Designing a nanobody against SdhE

A leucine on one helix of the FAD assembly factor SdhE, from Alphaproteobacteria, offers a binder both a greasy side chain and a backbone open to hydrogen bonding. It lies in the mostly helical site that our nanobody covers.

Target sequence: MIADRCYPTFYKMISIILHLNEFIMEEYRKRLLYKANYRGTKEADILFGGFAREYLHTLSKKELNSFEKILDESDDLLLKLILSGDTIPYHLDRQFLKKIIDFANGQ

Starting nanobody: QVQLVESGGGLVQAGGSLRLSCAASGFTGEILMMHWYRQAPGKEREWVAAISVSSGRTHYADSVKGRFTISRDNAKNTVYLQMNSLKPEDTAVYYCNVFLQYSRNRGGMYWGQGTQVTVSS

Structure prediction before any mutation:
């Protein structure tokens, strides 16, 4: 019957989409972990790598996008932003950056 | 057990100079960066200067650039802030801060108690 034939196929398609989405997100997390761990300075490696190792698995898709934008900036700019907290570039998420600042302060 | 002890604060007339010191002790691991912050009455704490232990590279807030110099003594885990051409707006409690790697994969920031700097007009 059409309902019986479509029902197993429909659930299989949903399962494939969910598995593919999970795989894409896991590959994205792996890429961000790599970018966080391999900076140009030891202090940035420990700070951003440490944050990623602790929190990356709990970040939403929006938060992962925010983290990626932060990781695309130079170490000099990022360390200045985290140290000062002033003059945050328009394209960076202020609330997410505060999470990294709190991590650096032992929160 | 990490201890940061600031010293060298005091009262000084505008245009004068002070040198702050901060000695770090009671830790295991490696200090990666050393910083100075300040907090004026009724204001949020603001960053002043930083020095990378590995590269020796220094960074300054715009408000102090050209007037303040951060330096360190690796042998004593001590950071200094030479403050020249002091202004009344530099009046604040100055805090030492270090970014310490305390394990292979972990680090954190540690704070001193602060030292008062008062610049009279």

Numbering runs sequentially along each chain and follows no antibody scheme. Target residues are labelled as such, and all others belong to the binder. Every structure and outcome here is a prediction, with no measured affinity behind it.

At the start, that leucine, target Leu83, meets His35, Tyr37 and Trp47. Salt bridges link CDR1 to target Lys42, CDR2 to target Asp76 and CDR3 to target Glu54. Each trial modifies the incumbent, the best design so far, and is compared with it.

1. We change glutamine 101, tyrosine 102 and methionine 109, all in CDR3, to arginine. Gln101 rests on target Ile46, Tyr102 has no stable partner, and Met109 touches target Asn105 and pairs backbones with target Ala104. Where these substitutions are made, predicted affinity climbs sharply, and the variant becomes the incumbent. Arg101 stays on target Ile46 and Arg102 remains free. Arg109 lies against target Leu83 and Ala104 and hydrogen-bonds to the leucine's backbone, while Arg104 and Asn105 gain hydrogen bonds to target Arg53. Arginine's long stem and polar tip plausibly suit position 109, but this trial cannot apportion credit.

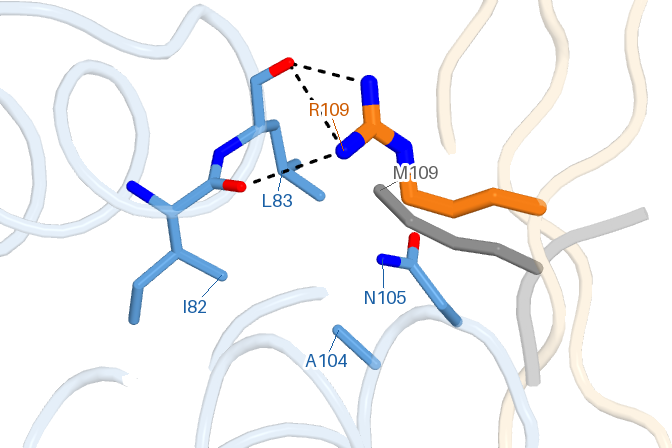
Methionine 109 to arginine beside target Leu83, Ala104 and Asn105, with the old side chain gray, the new one orange and target residues blue. The close-ups each come from a single predicted structure, whose polar contacts are dashed; the description keeps to bonds found in a majority of the models.

2. Next come arginine 101 to glutamine, arginine 102 to leucine and glycine 107 to phenylalanine. Arg101 contacts target Ile46, Arg102 is free, and Gly107 grazes target Ile46, Phe103, Ala104 and Gly106. If these are applied, computed binding goes down steeply. Gln101 keeps its partner and Leu102 finds none. Phe107 spreads over target Ile46, Leu47, Phe103 and Ala104, but Leu32 and Met33 lose target Glu43. The ring may displace CDR1, though the lost arginines could also matter.

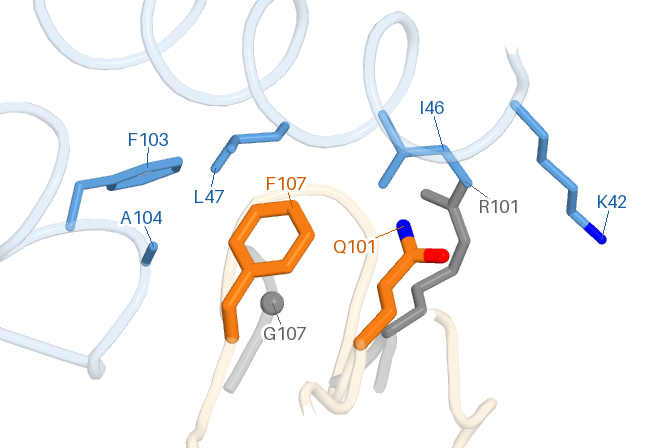
Glycine 107 to phenylalanine and arginine 101 to glutamine, near target Ile46, Leu47, Phe103 and Ala104.

3. Arginine 109 to leucine replaces the residue that touches target Leu83 and Ala104 and bonds to the former's backbone. As for this substitution, the binder ends up binding worse in the model. Leu109 touches only target Asn105. Its shorter side chain cannot donate a hydrogen bond, which suggests that the link to target Leu83 is valuable.

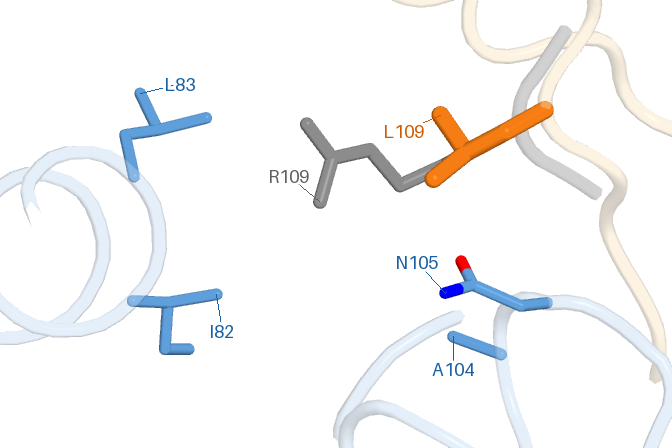
Arginine 109 to leucine, with target Ile82, Leu83, Ala104 and Asn105.

4. Methionine 34 to aspartate alters a CDR1 residue with no lasting target contact. When you put it into the binder, predicted affinity falls. Asp34 has no partner either, Arg109 leaves target Ala104, and Lys65 nears the like charge of target Lys80. This position usually faces the nanobody's core, where a charge could unsettle the loops.

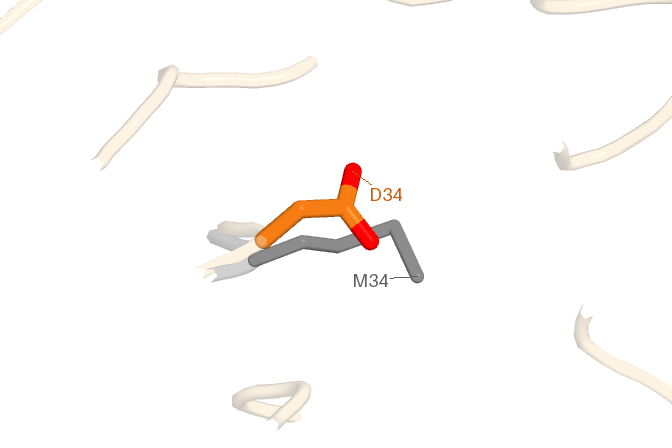
Methionine 34 to aspartate, with no target residue close enough to draw.

5. We combine histidine 59 to arginine, arginine 104 to glutamine and arginine 109 to glutamine. His59 in CDR2 brushes target Asp76, Arg104 bonds through backbone to target Arg53 despite their like charges, and Arg109 holds target Leu83 and Ala104. With these substitutions, the binder may well bind far less avidly, according to the model. No reliable arrangement of the complex emerges, so we have no new contacts to read. Losing Arg109 probably contributes, but it is not isolated.

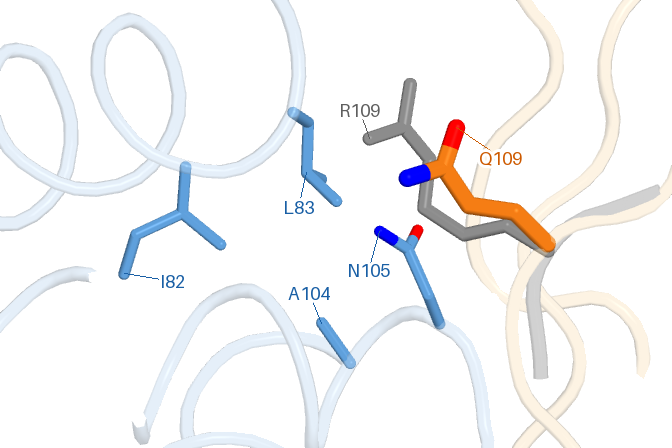
Arginine 109 to glutamine, overlaid on the incumbent's pose near target Leu83, Ala104 and Asn105.

6. Phenylalanine 99 to leucine removes a CDR3 ring that sits against target Glu43, Ile46 and Leu47. The substitution is expected to weaken binding greatly. The model cannot place this variant with confidence. Leucine is also hydrophobic, so the size or flat shape of the ring is probably what counts.

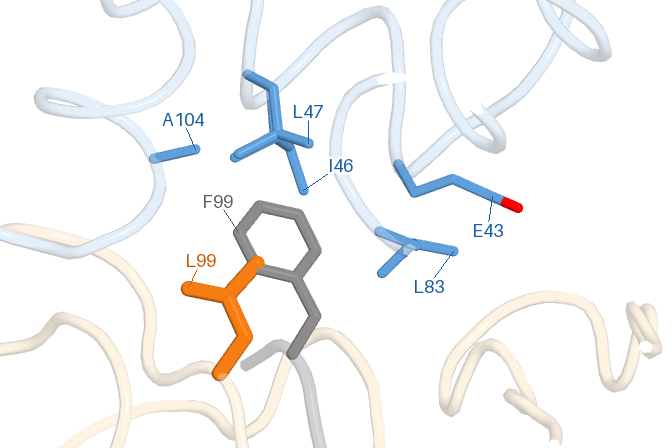
Phenylalanine 99 to leucine, among target Glu43, Ile46, Leu47, Leu83 and Ala104.

7. Phenylalanine 99 to tryptophan puts a larger ring against the same target Glu43, Ile46 and Leu47. Where this substitution is made, modelled affinity slips. Trp99 keeps those partners and adds target Ala104, bonding to its backbone, but Arg109 loses that alanine. The bigger ring may be competing with its neighbour for room.

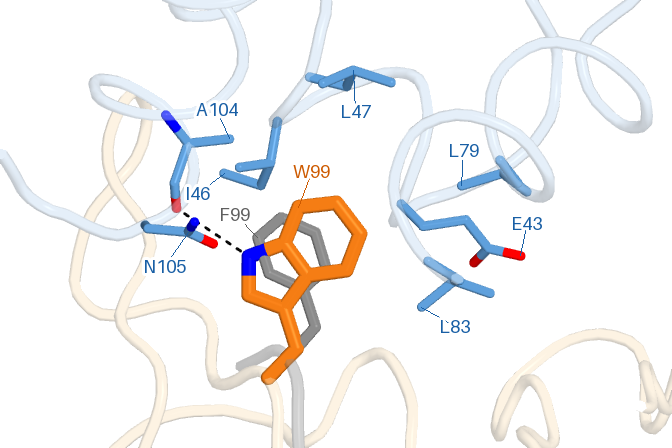
Phenylalanine 99 to tryptophan, with target Glu43, Ile46, Leu47 and Ala104.

8. Here we make arginine 101 to methionine, glycine 108 to asparagine and arginine 109 to leucine. Arg101 lies on target Ile46, Gly108 skims target Ala104, and Arg109 bonds to target Leu83. If these are applied, binding is predicted to go down. Met101 retains its contact and Asn108 touches the target only lightly. Leu109 settles on target Ala104 and Asn105, without reaching target Leu83, and the bonds to target Arg53 rearrange. As trial 3 shows, Leu109 alone could account for a decline.

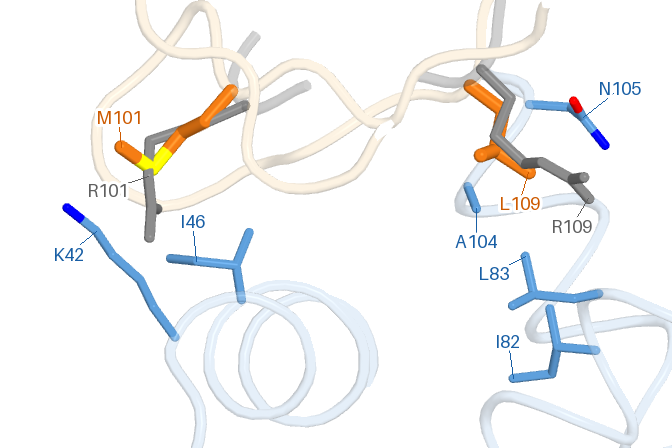
Arginine 109 to leucine and arginine 101 to methionine, near target Ile46, Leu83, Ala104 and Asn105.

9. Arginine 106 to asparagine changes a CDR3 residue that forms a salt bridge with target Glu54, leans on target Phe103, and hydrogen-bonds to target Tyr55 and the backbone of target Gln107. As for this substitution, the binder ends up with much worse predicted binding. Its placement on the target becomes uncertain. Asparagine is short and neutral, and presumably can neither span these partners nor answer the glutamate's charge.

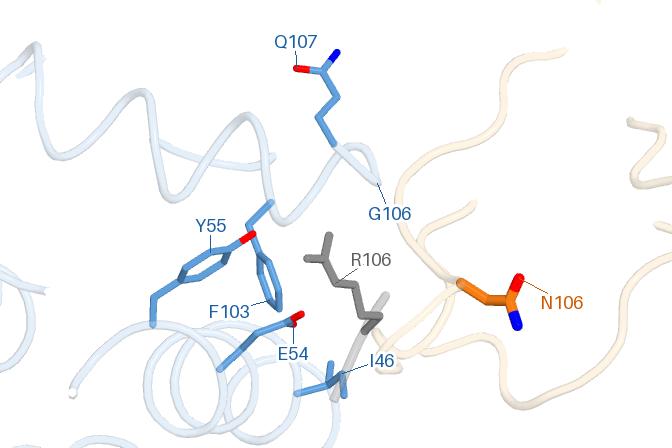
Arginine 106 to asparagine, overlaid on the incumbent's pose beside target Glu54, Tyr55, Phe103 and Gln107.

10. Glycine 107 to valine adds a side chain where CDR3 only skirts target Ile46, Phe103, Ala104 and Gly106. When you put it into the binder, computed affinity rises, and this variant takes over as incumbent. Val107 nestles against target Phe103 and Ala104, and Arg102 gains a hydrogen bond to the backbone of target Gly106. Phe99 gives up target Glu43 and Ile46, now resting on target Leu47, Leu83 and Ala104. A compact hydrophobic group seems to fill space that glycine leaves empty.

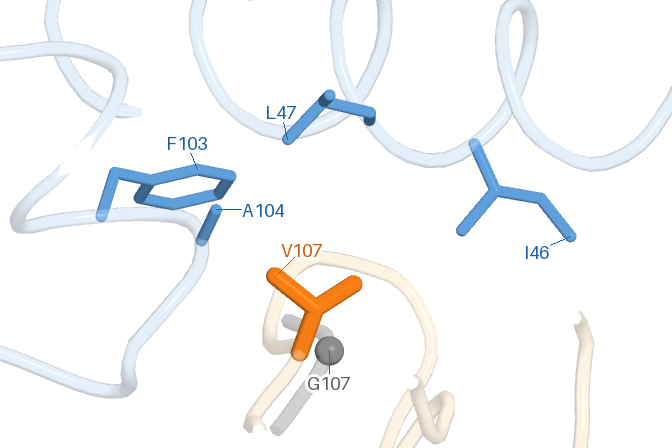
Glycine 107 to valine, with target Ile46, Leu47, Phe103 and Ala104.

11. Serine 52 to threonine adds a methyl group to a CDR2 residue hydrogen-bonded to target Glu43. With it, the modelled binder may well bind less avidly. Thr52 presses on the glutamate without bonding, and Ser54 takes up a bond there instead. Leu32 loses target Glu43, and Ser54 loses target Lys42. Either the missing bond or the added bulk could be responsible.

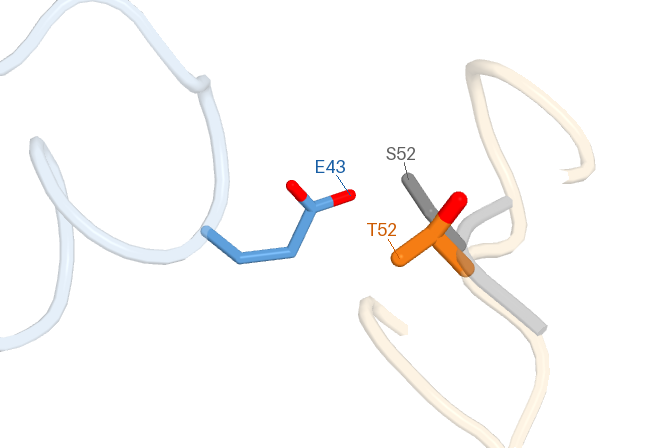
Serine 52 to threonine beside target Glu43.

12. Serine 52 to alanine removes the hydroxyl that bonds to target Glu43. This substitution is expected to leave binding about as it is, and the incumbent keeps its serine. Ala52 hardly reaches the glutamate, and nothing else shifts. The hydrogen bond thus appears dispensable, making crowding the likelier explanation for threonine's result.

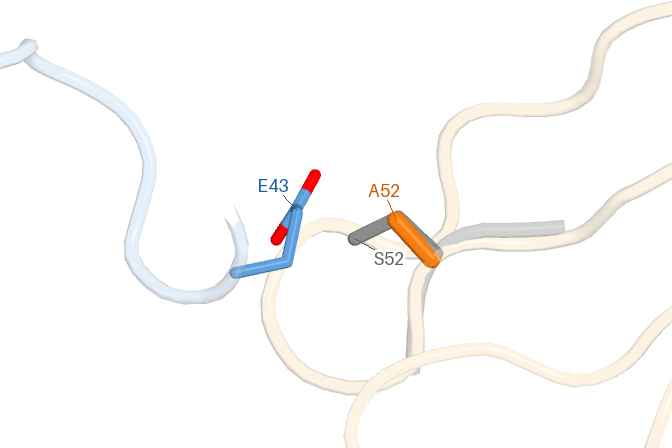
Serine 52 to alanine beside target Glu43.

13. We make phenylalanine 99 to leucine, arginine 104 to phenylalanine and glycine 108 to alanine. Phe99 covers target Leu47, Leu83 and Ala104, Arg104 lies along target Arg53 with a backbone bond, and Gly108 grazes target Ala104, Asn105 and Gly106. Where these substitutions are made, predicted affinity drops a long way. Leu99 keeps only a faint touch on target Ala104. Phe104 stays on target Arg53 without the bond, Ala108 changes little, and Arg102 releases target Gly106. Trial 6 makes Leu99 the leading suspect.

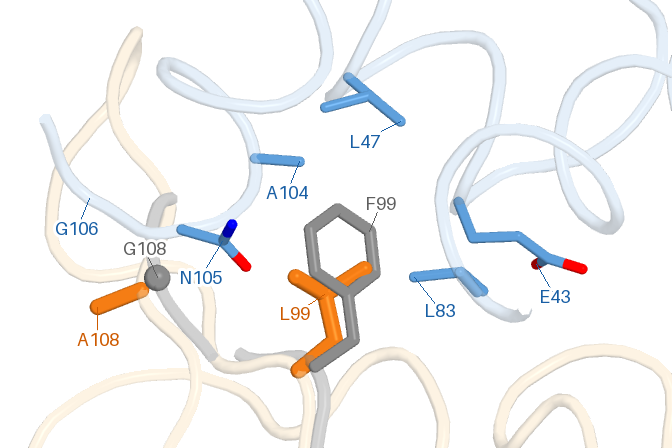
Phenylalanine 99 to leucine and glycine 108 to alanine, near target Leu47, Leu83, Ala104 and Gly106.

14. Arginine 109 to glutamine replaces a residue that now spans target Leu83, Ala104 and Asn105, bonding to the backbones of the leucine and alanine. If it is applied, computed binding goes down. Gln109 makes only a hydrogen bond to target Asn105, and Phe99 loses target Ala104. Polarity alone seems insufficient, since glutamine, like leucine, lacks arginine's reach and charge.

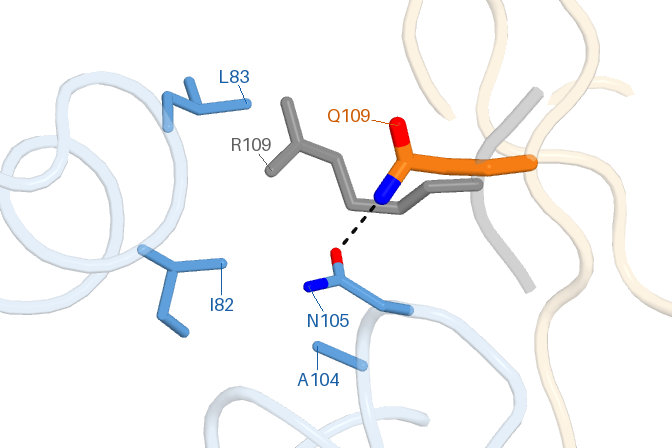
Arginine 109 to glutamine, with target Ile82, Leu83, Ala104 and Asn105.

15. Glutamate 30 to phenylalanine, arginine 57 to isoleucine and arginine 106 to threonine replace the salt-bridge partners of target Lys42, Asp76 and Glu54, respectively. As for this set, the binder ends up binding far worse in the prediction. No trustworthy complex forms. Lost charge pairing is the likely cause, but since replacing Arg106 alone has a similar effect in trial 9, we cannot weigh the other bridges.

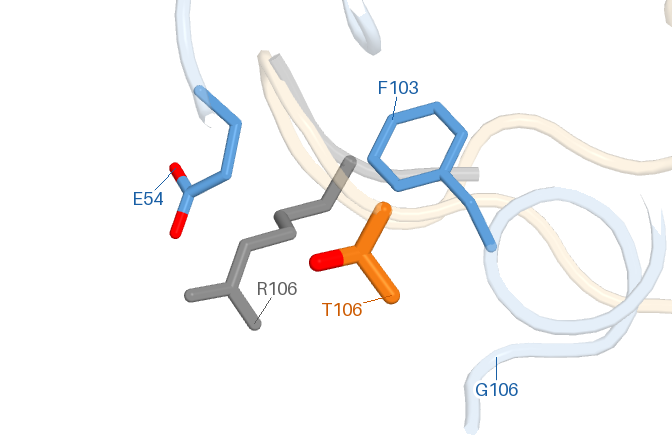
Arginine 106 to threonine, near target Glu54, Phe103 and Gly106.

16. We introduce leucine 32 to histidine, arginine 101 to tryptophan and asparagine 105 to tyrosine. Leu32 in CDR1 touches target Glu43 and Ile46, Arg101 lies on that isoleucine near target Arg53, and Asn105 hydrogen-bonds to that arginine. When you put these into the binder, modelled affinity falls steeply. The binding position is left unresolved. The new rings may crowd this helix, although no contacts are available to confirm it or single one out.

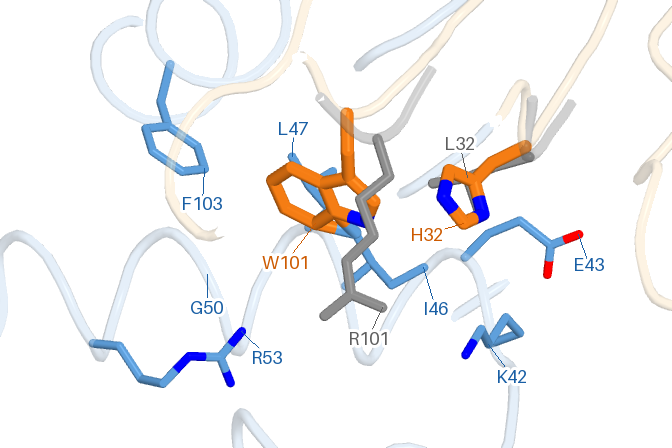
Arginine 101 to tryptophan and leucine 32 to histidine, near target Glu43, Ile46 and Arg53.

17. Phenylalanine 99 to leucine is now made alone alongside Val107, where the ring covers target Leu47, Leu83 and Ala104. With this substitution, the binder may well bind far less avidly, by the model's account. Leu99 scarcely meets target Ala104, and Arg102 loses its bond to target Gly106. Leucine again seems too small, and it suffices to explain a large decline like that of trial 13.

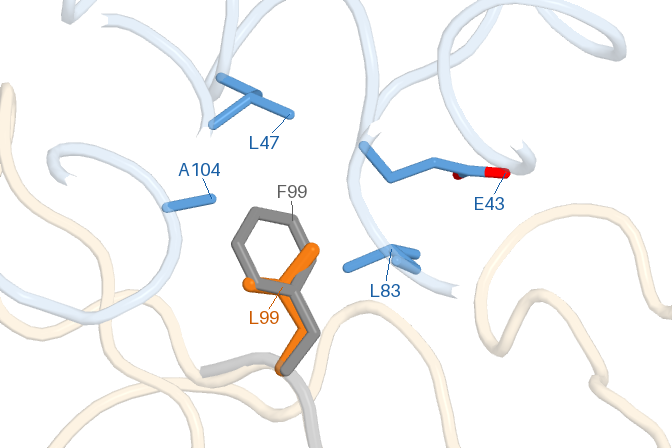
Phenylalanine 99 to leucine, with target Glu43, Leu47, Leu83 and Ala104.

The best design is that of trial 10, carrying Arg101, Arg102, Val107 and Arg109. It is predicted to bind far better than the starting nanobody, with moderate confidence in its interface.

Final nanobody: QVQLVESGGGLVQAGGSLRLSCAASGFTGEILMMHWYRQAPGKEREWVAAISVSSGRTHYADSVKGRFTISRDNAKNTVYLQMNSLKPEDTAVYYCNVFLRRSRNRVGRYWGQGTQVTVSS

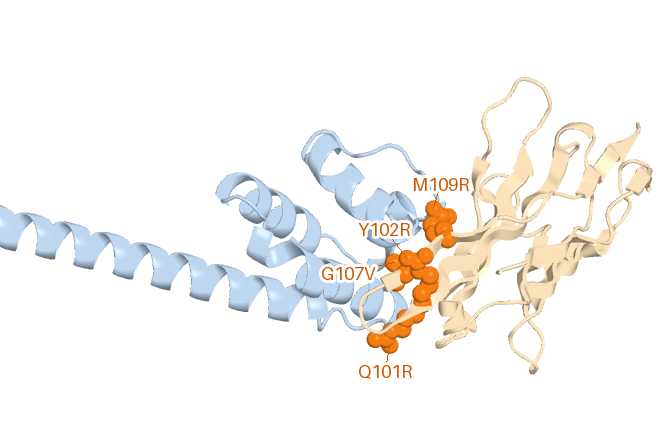
The whole final complex, with the target pale blue, the binder pale orange and the side chains that differ from the start as orange spheres.

What does this site want? The predictions favor phenylalanine at binder position 99, against target Leu47, Leu83 and Ala104, and a compact hydrophobe such as valine at 107, against target Phe103 and Ala104. They favor arginine at 106 to pair with target Glu54, and at 109 to reach the backbone of target Leu83. Position 52 should stay small, with its hydroxyl optional. Arg101, Arg102 and the salt bridges from Glu30 and Arg57 are reasonable to keep, though none is tested alone. The predictions argue against shrinking or enlarging the ring at 99, shortening the arginines at 106 and 109, branching at 52, and placing aspartate at 34.